# A helical minibinder against a MarR family regulator

A tryptophan is the most distinctive residue of this site, set among helices that offer hydrophobic patches and charged side chains. The target was a MarR family transcriptional regulator for hemolysin from an unclassified Aminobacter, and the binder was a 63-residue minibinder with two helices. Every structure and binding effect described here is a computational prediction, and none was measured.

Target sequence: MHDMSSIVKSLDRHFGATGRDRLGRLFGGVLRRWRRHVDEVFREEGFTEGTRAPLILLYDLDEPVRQKHLADELGLDPTALVRVIGVLSRRGLVECIADPADRRGKLISLTQAGRECAQRLIGQIVEIERRLFSDVTDDELAVVRTVFAKVMARLASG

Starting binder: MSREAKAYLKRAQSFEKAYLKRLEREARRDGGGERRRRDREESSFFFSEFFFALMKAIVLASS

Predicted structure:
């Protein structure tokens, strides 16, 4: 009979005697499975990871964004972003206008269809997250936030 | 830390910042949705794009 004891033994193998061994492997395994669920939602709507990220970020920003700034925010080189924006534009999800301050630059914003698409996809992701973390307490979430804030600070300083 | 790892760390920070700004805008428009807003923050909209990008940065930095 498989039970919670079997799951705990598996997690103990990841942490070792010091409790720090292979923490990245544990997080990687959990996040890889989580990402697979999210990817399926987006794939059914014809999105890749590359087109999903700009769509969601534009939705959260909710204003026209300079194309150069959007590339910087996403950590993409400008050529890669131009290609992705072209895909989204051909699908009617974003629109581009000339940047008044730089005639060679573009301002990118979501169309109404793009906003509706993003809202629908985000809603499905939120439902996946709600189910996935339903047994996680508020105190546990607070600890997780603190841990990742420390990790982010270390990465930013390195 | 590699240029690639730094790019993904920047992406994670960008998603966190943009998400928090959206929550602030929604809270102002709703005027009284504090309990609902708190529940959403505690159900952690941070876990998707933020964590995907952050984990990529961690993996790349560990190589």
């Amino acid at each position: 009979m498989h039970d919670m004891s079997s799951i705990v033994k598996s997690l103990d193998r990841h942490f070792g005697a010091t409790g720090r061994d292979r923490l990245g492997r544990l997080f990687g395994g959990v996040l890889r499975r989580w990402r697979r669920h999210v990817d399926e939602v987006f794939r059914e709507e014809g999105f890749t990871e590359g087109t999903r990220a700009p769509l969601i970020l534009l939705y959260d920003l909710d204003e026209p964004v300079r194309q150069k700034h959007l590339a910087d925010e996403l950590g993409l080189d400008p050529t890669a972003l131009v290609r992705v924006i072209g895909v989204l534009s051909r699908r009617g999800l974003v629109e581009c206008i000339a940047d008044p301050a730089d005639r060679r630059g573009k301002l990118i914003s979501l169309t109404q269809a793009g906003r509706e698409c993003a809202q629908r996809l985000i809603g499905q992701i939120v439902e996946i997250e709600r189910r996935l973390f339903s047994d996680v307490t508020d105190d546990e979430l607070a600890v997780v936030r603190t841990v990742f804030a420390k990790v982010m600070a270390r990465l930013a300083s390195g | 830390m590699s240029r690639e790892a730094k790019a993904y760390l920047k992406r994670a920070q960008s998603f966190e910042k943009a998400y928090l700004k959206r929550l602030e805008r929604e809270a102002r428009r709703d005027g009284g949705g504090e309990r609902r807003r708190r529940d959403r923050e505690e159900s952690s909209f941070f876990f998707s794009e933020f964590f995907f990008a952050l984990m990529k940065a961690i993996v790349l930095a560990s190589s």

Each variant was made from the baseline, the best design up to that point, and compared with it. Edits always refer to binder residues.

## The Ile56 patch and the polar rim

With Phe15→Ile + Phe45→His + Ser48→Trp + Glu49→Ile, predicted binding was greatly reduced. Originally, the binder's Phe15 lay against the target's Ala53, Ile56, Leu57 and Leu74, Ser48 met the target's Trp34, and Glu49 paired with the target's Arg52. No reliable binding arrangement emerged for the variant, so the damage could not be traced to one edit.

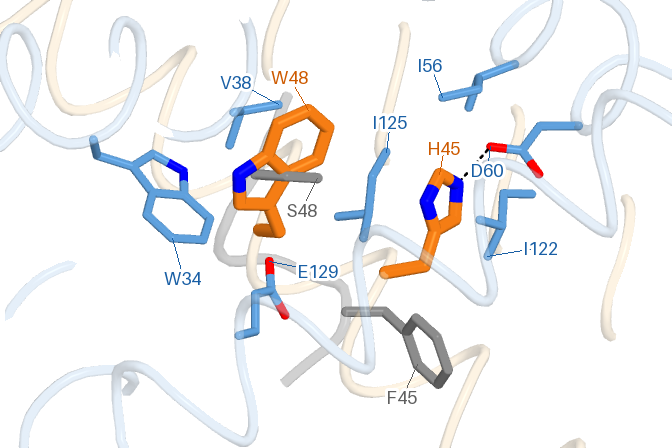
Ser48→Trp and Phe45→His near the target's Trp34, Ile56 and Glu129, with old side chains gray, new ones orange and target residues blue. Only one of the repeated predictions is pictured each time, with dashes for its possible hydrogen bonds; the discussion ignores those that don't recur across predictions.

Glu42→Gln left predicted binding essentially unchanged. The glutamate had been near the target's Asp138, which carries the same charge, while the neutral glutamine found no lasting partner. Removing that repulsion apparently mattered little, and the starting design remained the baseline.

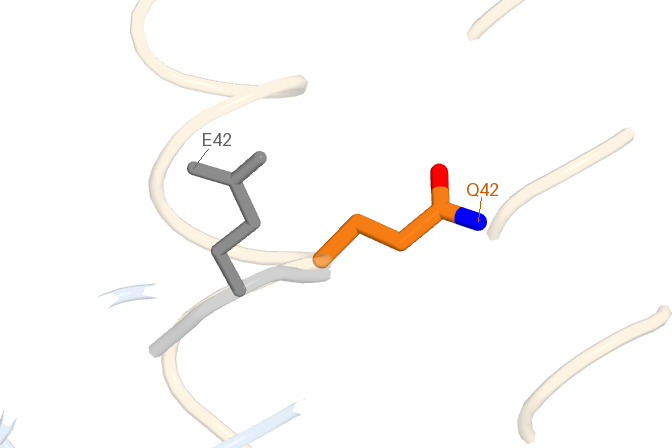
Glu42→Gln, with the old binder laid onto the new pose and no target residue near enough to draw.

Phe15→Ala was predicted to impair binding severely. A methyl group replaced the ring that had covered the target's Ala53, Ile56, Leu57 and Leu74, and the complex could no longer be modelled with confidence. This lone edit suggested that the starting design needed a large side chain on that nonpolar patch.

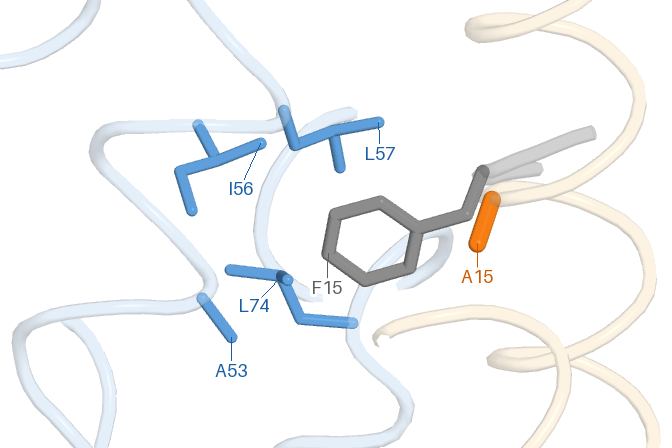
Phe15→Ala beside the target's Ala53, Ile56, Leu57 and Leu74.

For Lys17→Arg + Ala61→Pro, predicted binding was weaker. Arginine formed a salt bridge with the target's Glu73, which lysine had only grazed. However, position 61 lost its faint touch on the target's Leu155, and the binder's Lys10 and Ile58 lost contacts too. Proline lacks the backbone hydrogen that a helix uses for bonding and may have loosened the end of the second helix, though its effect was not isolated.

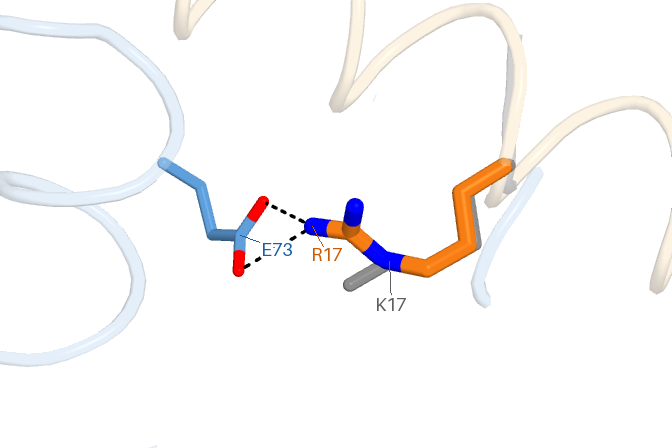
Lys17→Arg beside the target's Glu73.

Met1→Glu + Arg11→Glu + Glu42→Asp + Leu54→Arg was expected to reduce affinity sharply. The binder's Arg11 had hydrogen-bonded to the backbone of the target's Leu74, while Met1 and Leu54 had rested on the target's Leu155 and its Phe148 and Met152, respectively. The variant had no dependable pose. Charges placed against nonpolar surfaces were a plausible cause, since they shed water without gaining a partner.

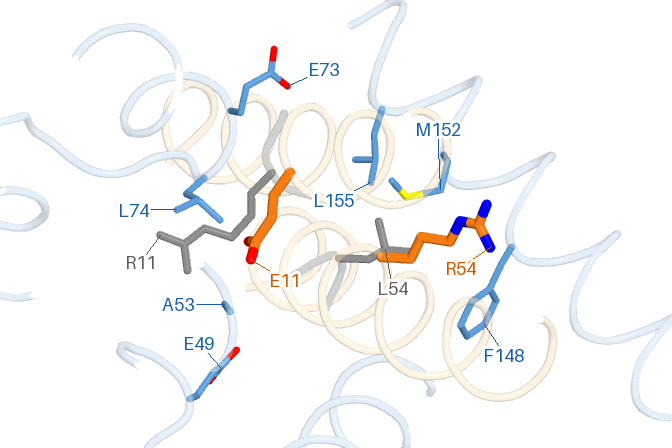
Arg11→Glu and Leu54→Arg with the target's Glu73, Leu74, Phe148 and Met152.

## Trp34, Glu129 and the target's last helix

Ser44→Leu + Ser48→Leu improved predicted binding and became the baseline. Position 44, previously without a steady partner, now leaned on the target's Glu129. Leu48 kept contact with the target's Trp34 and packed against Glu129, replacing a backbone hydrogen bond. Leucine favors helices and buries more surface than serine, and either property could have helped. Elsewhere, the binder's Lys21 gained a salt bridge to the target's Asp60, while Phe15 lost part of its packing.

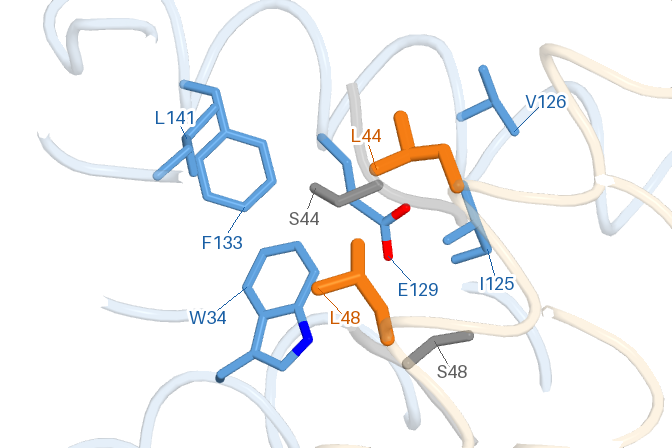
Ser44→Leu and Ser48→Leu near the target's Trp34, Val126 and Glu129.

After Leu9→Val, predicted binding was about the same. Leucine had reached the target's Met152 and Leu155, whereas the shorter valine made no persistent contact. That packing seemed dispensable, and the baseline kept Leu9.

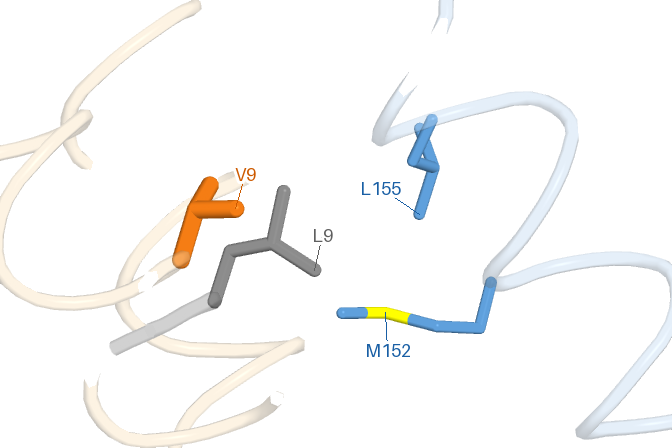
Leu9→Val beside the target's Met152 and Leu155.

Phe47→Trp made predicted binding much weaker. Both rings lay against the target's Arg145, so the local contacts did not explain the loss. Farther away, the binder's Tyr8 and Lys21 lost hydrogen bonds to the target's Glu49 and Asp60, while other contacts formed. The bulkier ring may have disturbed how the helices sat.

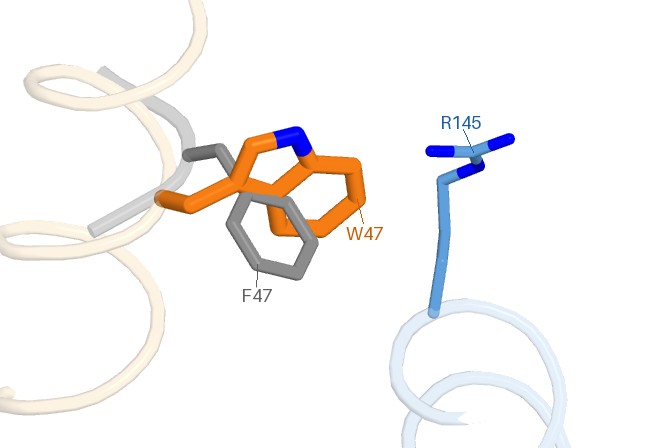
Phe47→Trp against the target's Arg145.

Glu42→Asn + Phe52→Glu was predicted to impair binding. In this baseline, the binder's Glu42 hydrogen-bonded to the target's Tyr59; asparagine bonded to the target's Asp60 instead. Position 52 kept contact with the target's Arg35 but lost Leu31, and the binder shifted. Lost nonpolar packing, or an added acid near the target's Glu129, might have contributed, but the two edits were not separated.

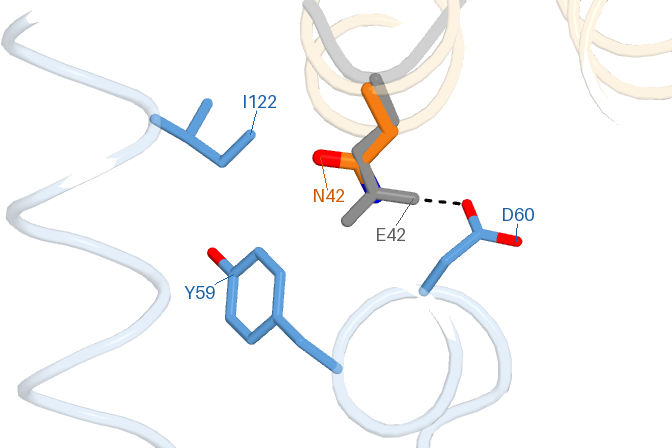
Glu42→Asn near the target's Tyr59, Asp60 and Ile122, with the old binder laid onto the new pose.

## The Glu73 and Asp60 edge and the packing beside it

With Arg3→Glu + Leu9→Tyr + Ser14→Asn + Phe46→Glu, predicted binding fell steeply. The binder's Ser14 had hydrogen-bonded to both the side chain and backbone of the target's Glu73, and Phe46 had covered the target's Ile56 and Asp60. No trustworthy pose remained. Putting a carboxylate beside a hydrophobic residue and another acid was one likely liability among several.

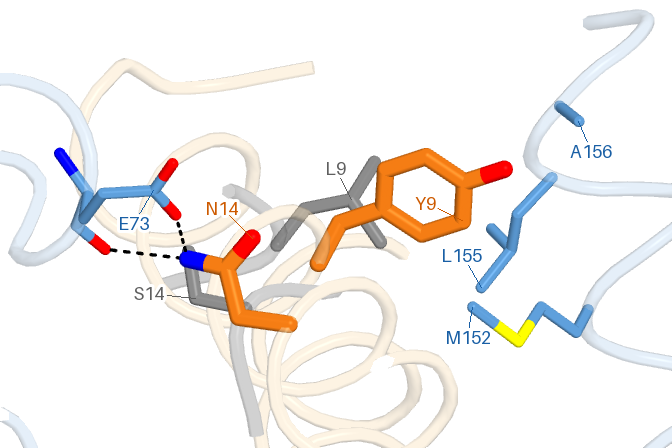
Leu9→Tyr and Ser14→Asn with the target's Glu73, Met152, Leu155 and Ala156.

Arg22→Gly + Glu42→Asp + Glu49→Asp + Leu54→Ala was expected to reduce affinity greatly. In the baseline, these binder positions supplied, in order, a salt bridge to the target's Asp60, a hydrogen bond to its Tyr59, and packing on its Ile56 and Met152. The variant could not be placed reliably. Every side chain became shorter, and glycine tends to destabilize helices, so several losses may have added up.

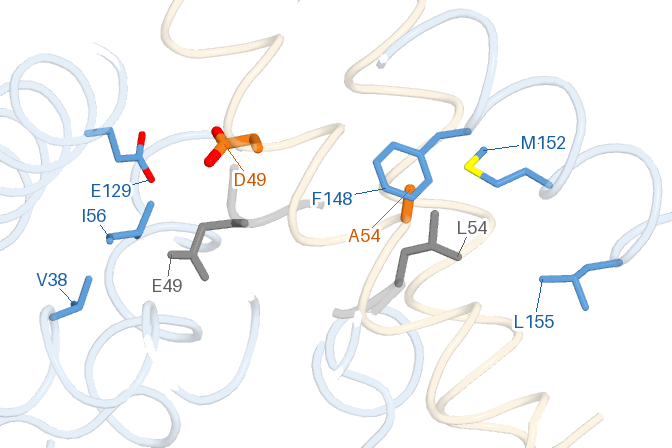
Leu54→Ala and Glu49→Asp near the target's Ile56, Glu129, Phe148 and Met152.

Predicted binding for Arg3→Glu + Ala18→Arg + Lys21→Thr + Phe45→Trp was far weaker. The binder's Arg18 formed salt bridges with the target's Asp60 and Glu73, and Trp45 added the target's Phe42 and Ala118 to the packing at its position. Against this, Thr21 lost lysine's bonds to Asp60, and the binder's Ile58 left the target's Leu155. The contacts did not clearly account for so large a drop, a reminder that touching more residues need not mean fitting better.

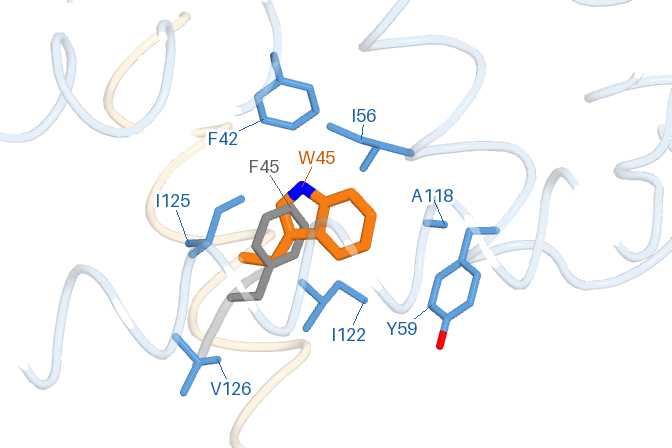
Phe45→Trp among the target's Phe42, Ile56, Ala118, Ile122 and Ile125.

## The aromatic face of the binder's second helix

Phe50→Glu greatly reduced predicted binding. The ring had rested on the target's Met152, but glutamate held no steady contact, and the binder moved. Methionine offers nothing to compensate a charge, so this position appeared to need a nonpolar side chain.

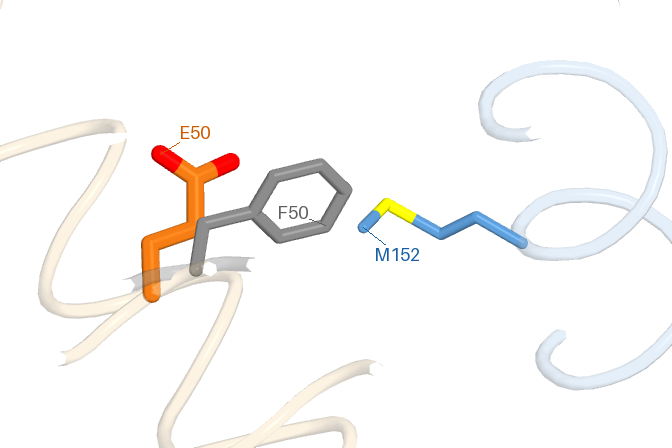
Phe50→Glu beside the target's Met152.

Phe45→Asp was also predicted to impair binding heavily. Phenylalanine had nestled among the target's Ile56, Ile122 and Ile125. In a shifted pose, aspartate formed a salt bridge with the target's Arg145 instead. The ion pair was apparently a poor exchange for burying a ring among three isoleucines.

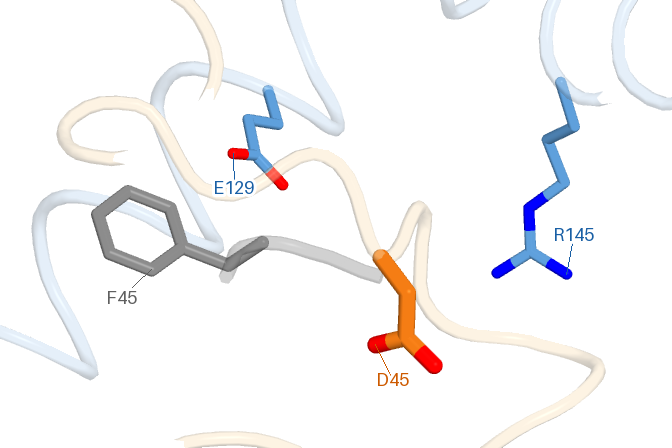
Phe45→Asp with the target's Glu129 and Arg145, the old binder laid onto the new pose.

Phe52→Lys gave stronger predicted binding and became the baseline. Phenylalanine had contacted the target's Leu31 and Arg35. Lysine kept Leu31, reached Trp34 and formed a salt bridge with the target's Glu129. Its hydrocarbon stem and charged tip probably suited this mixed surface, a reading consistent with the earlier setback involving glutamate here. The binder's Leu44 and Phe45 also gained the target's Arg130 and Val126, respectively, while Phe15 lost most of its remaining packing.

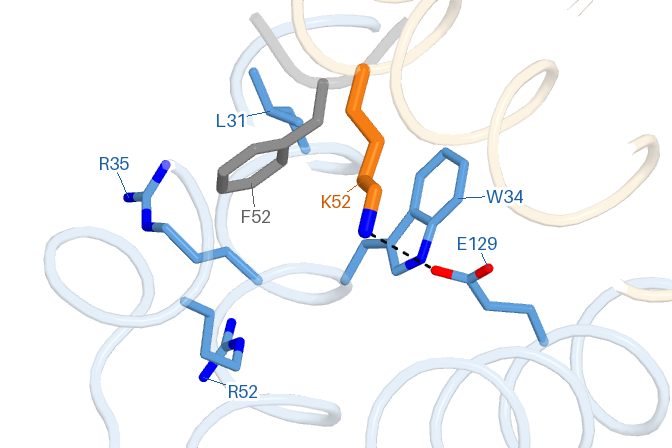
Phe52→Lys among the target's Leu31, Trp34, Arg35 and Glu129.

Lys10→Leu + Glu16→Arg + Phe45→Tyr + Lys56→Pro was expected to lower affinity substantially. The binder's Leu10 gave up a salt bridge to the target's Glu73, and Tyr45 lost the target's Val126, although Arg16 gained packing on its Met152. Pro56 still touched the target's Leu31, but the neighboring Met55 and Val59 each lost a contact. That pattern suggested a distorted helix, without clearing the other edits.

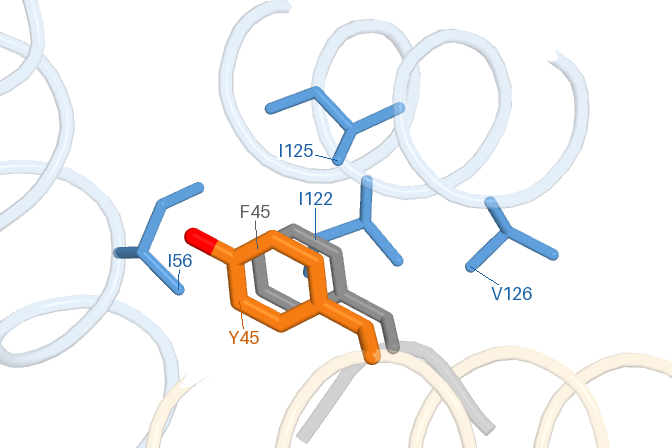
Phe45→Tyr among the target's Ile56, Ile122, Ile125 and Val126.

## The surfaces on either side of Phe148

With Met55→Tyr + Ala57→Pro, predicted binding was much reduced. The binder's flexible Met55 had fitted among the target's Phe27, Val30, Leu31 and Phe148, whereas Ala57 had no regular partner. The variant yielded no convincing complex. A rigid ring may have crowded that hollow, proline may have broken the helix, or both.

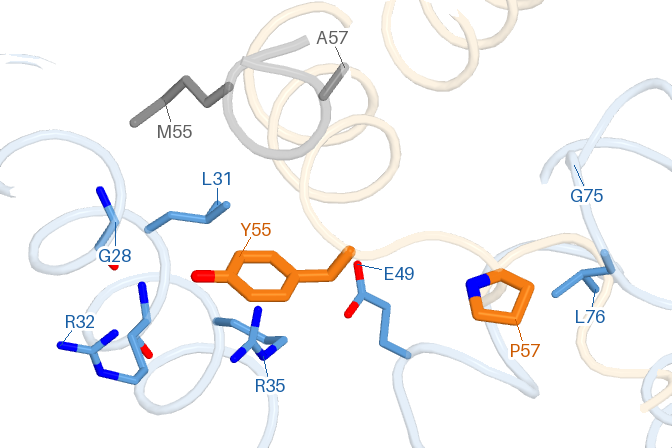
Met55→Tyr and Ala57→Pro near the target's Gly28, Leu31 and Arg35, with the variant laid onto the earlier pose.

Phe15→Tyr + Glu16→Trp + Lys17→Arg + Phe47→Leu was predicted to improve binding, and all four edits were kept. Tyr15 packed on the target's Leu57, and Arg17 bridged to its Glu73. Where the binder's Glu16 had only brushed the target's Met152, tryptophan spread across Arg145, Ala149 and Met152. Leu47 retained the target's Arg145 and added Leu141, while the binder's Phe50 and Phe51 gained packing nearby. Fuller coverage of the target's last helix was a plausible explanation, but no single edit could take the credit.

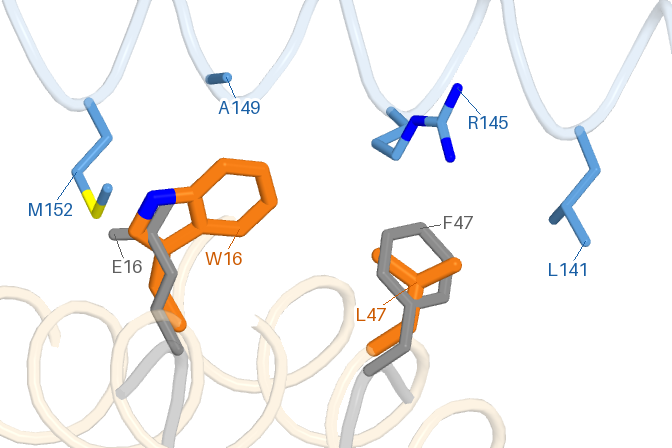
Glu16→Trp and Phe47→Leu against the target's Leu141, Arg145, Ala149 and Met152.

## What the target asks of a binder

That last variant was the best overall, with a confidently modelled interface and far stronger predicted binding than the start. It carried Phe15→Tyr + Glu16→Trp + Lys17→Arg + Ser44→Leu + Phe47→Leu + Ser48→Leu + Phe52→Lys.

Final binder: MSREAKAYLKRAQSYWRAYLKRLEREARRDGGGERRRRDREESLFFLLEFFKALMKAIVLASS

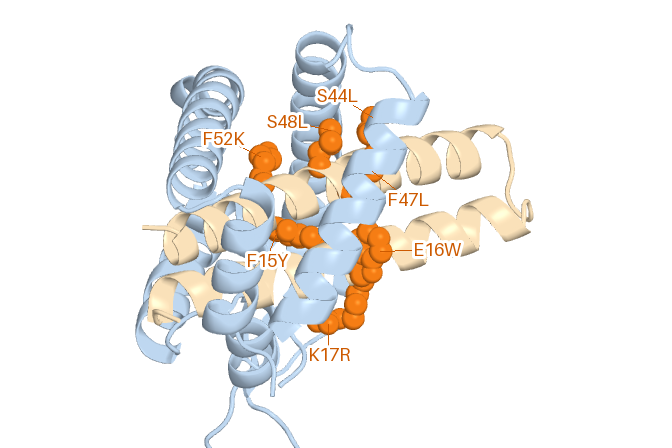
The final complex, with the target pale blue, the binder pale orange and side chains that differ from the start shown as orange spheres.

The predictions favored a largely hydrophobic second helix. Single edits argued most clearly for the binder's Phe45 among the target's Ile56, Ile122 and Ile125, and for Phe50 against its Met152. The binder's Phe51, Leu54 and Met55 completed the packing around the target's Phe148, though none was tested alone. Near the target's Trp34 and Glu129, the favored combination was leucines at binder positions 44 and 48 with lysine at 52.

On the first helix, the predictions favored an aromatic residue at 15 and positive side chains facing the target's Asp60 and Glu73. Trp16, Arg17 and Leu47 were supported only as a group with Tyr15. Positions 9 and 42 each tolerated a conservative edit.

The clearest things to avoid were acids at binder positions 45 and 50, alanine at 15 and tryptophan at 47. Every variant with a proline in the second helix also had weaker predicted binding, though always alongside other edits. New salt bridges looked most useful where they preserved the nonpolar packing around them.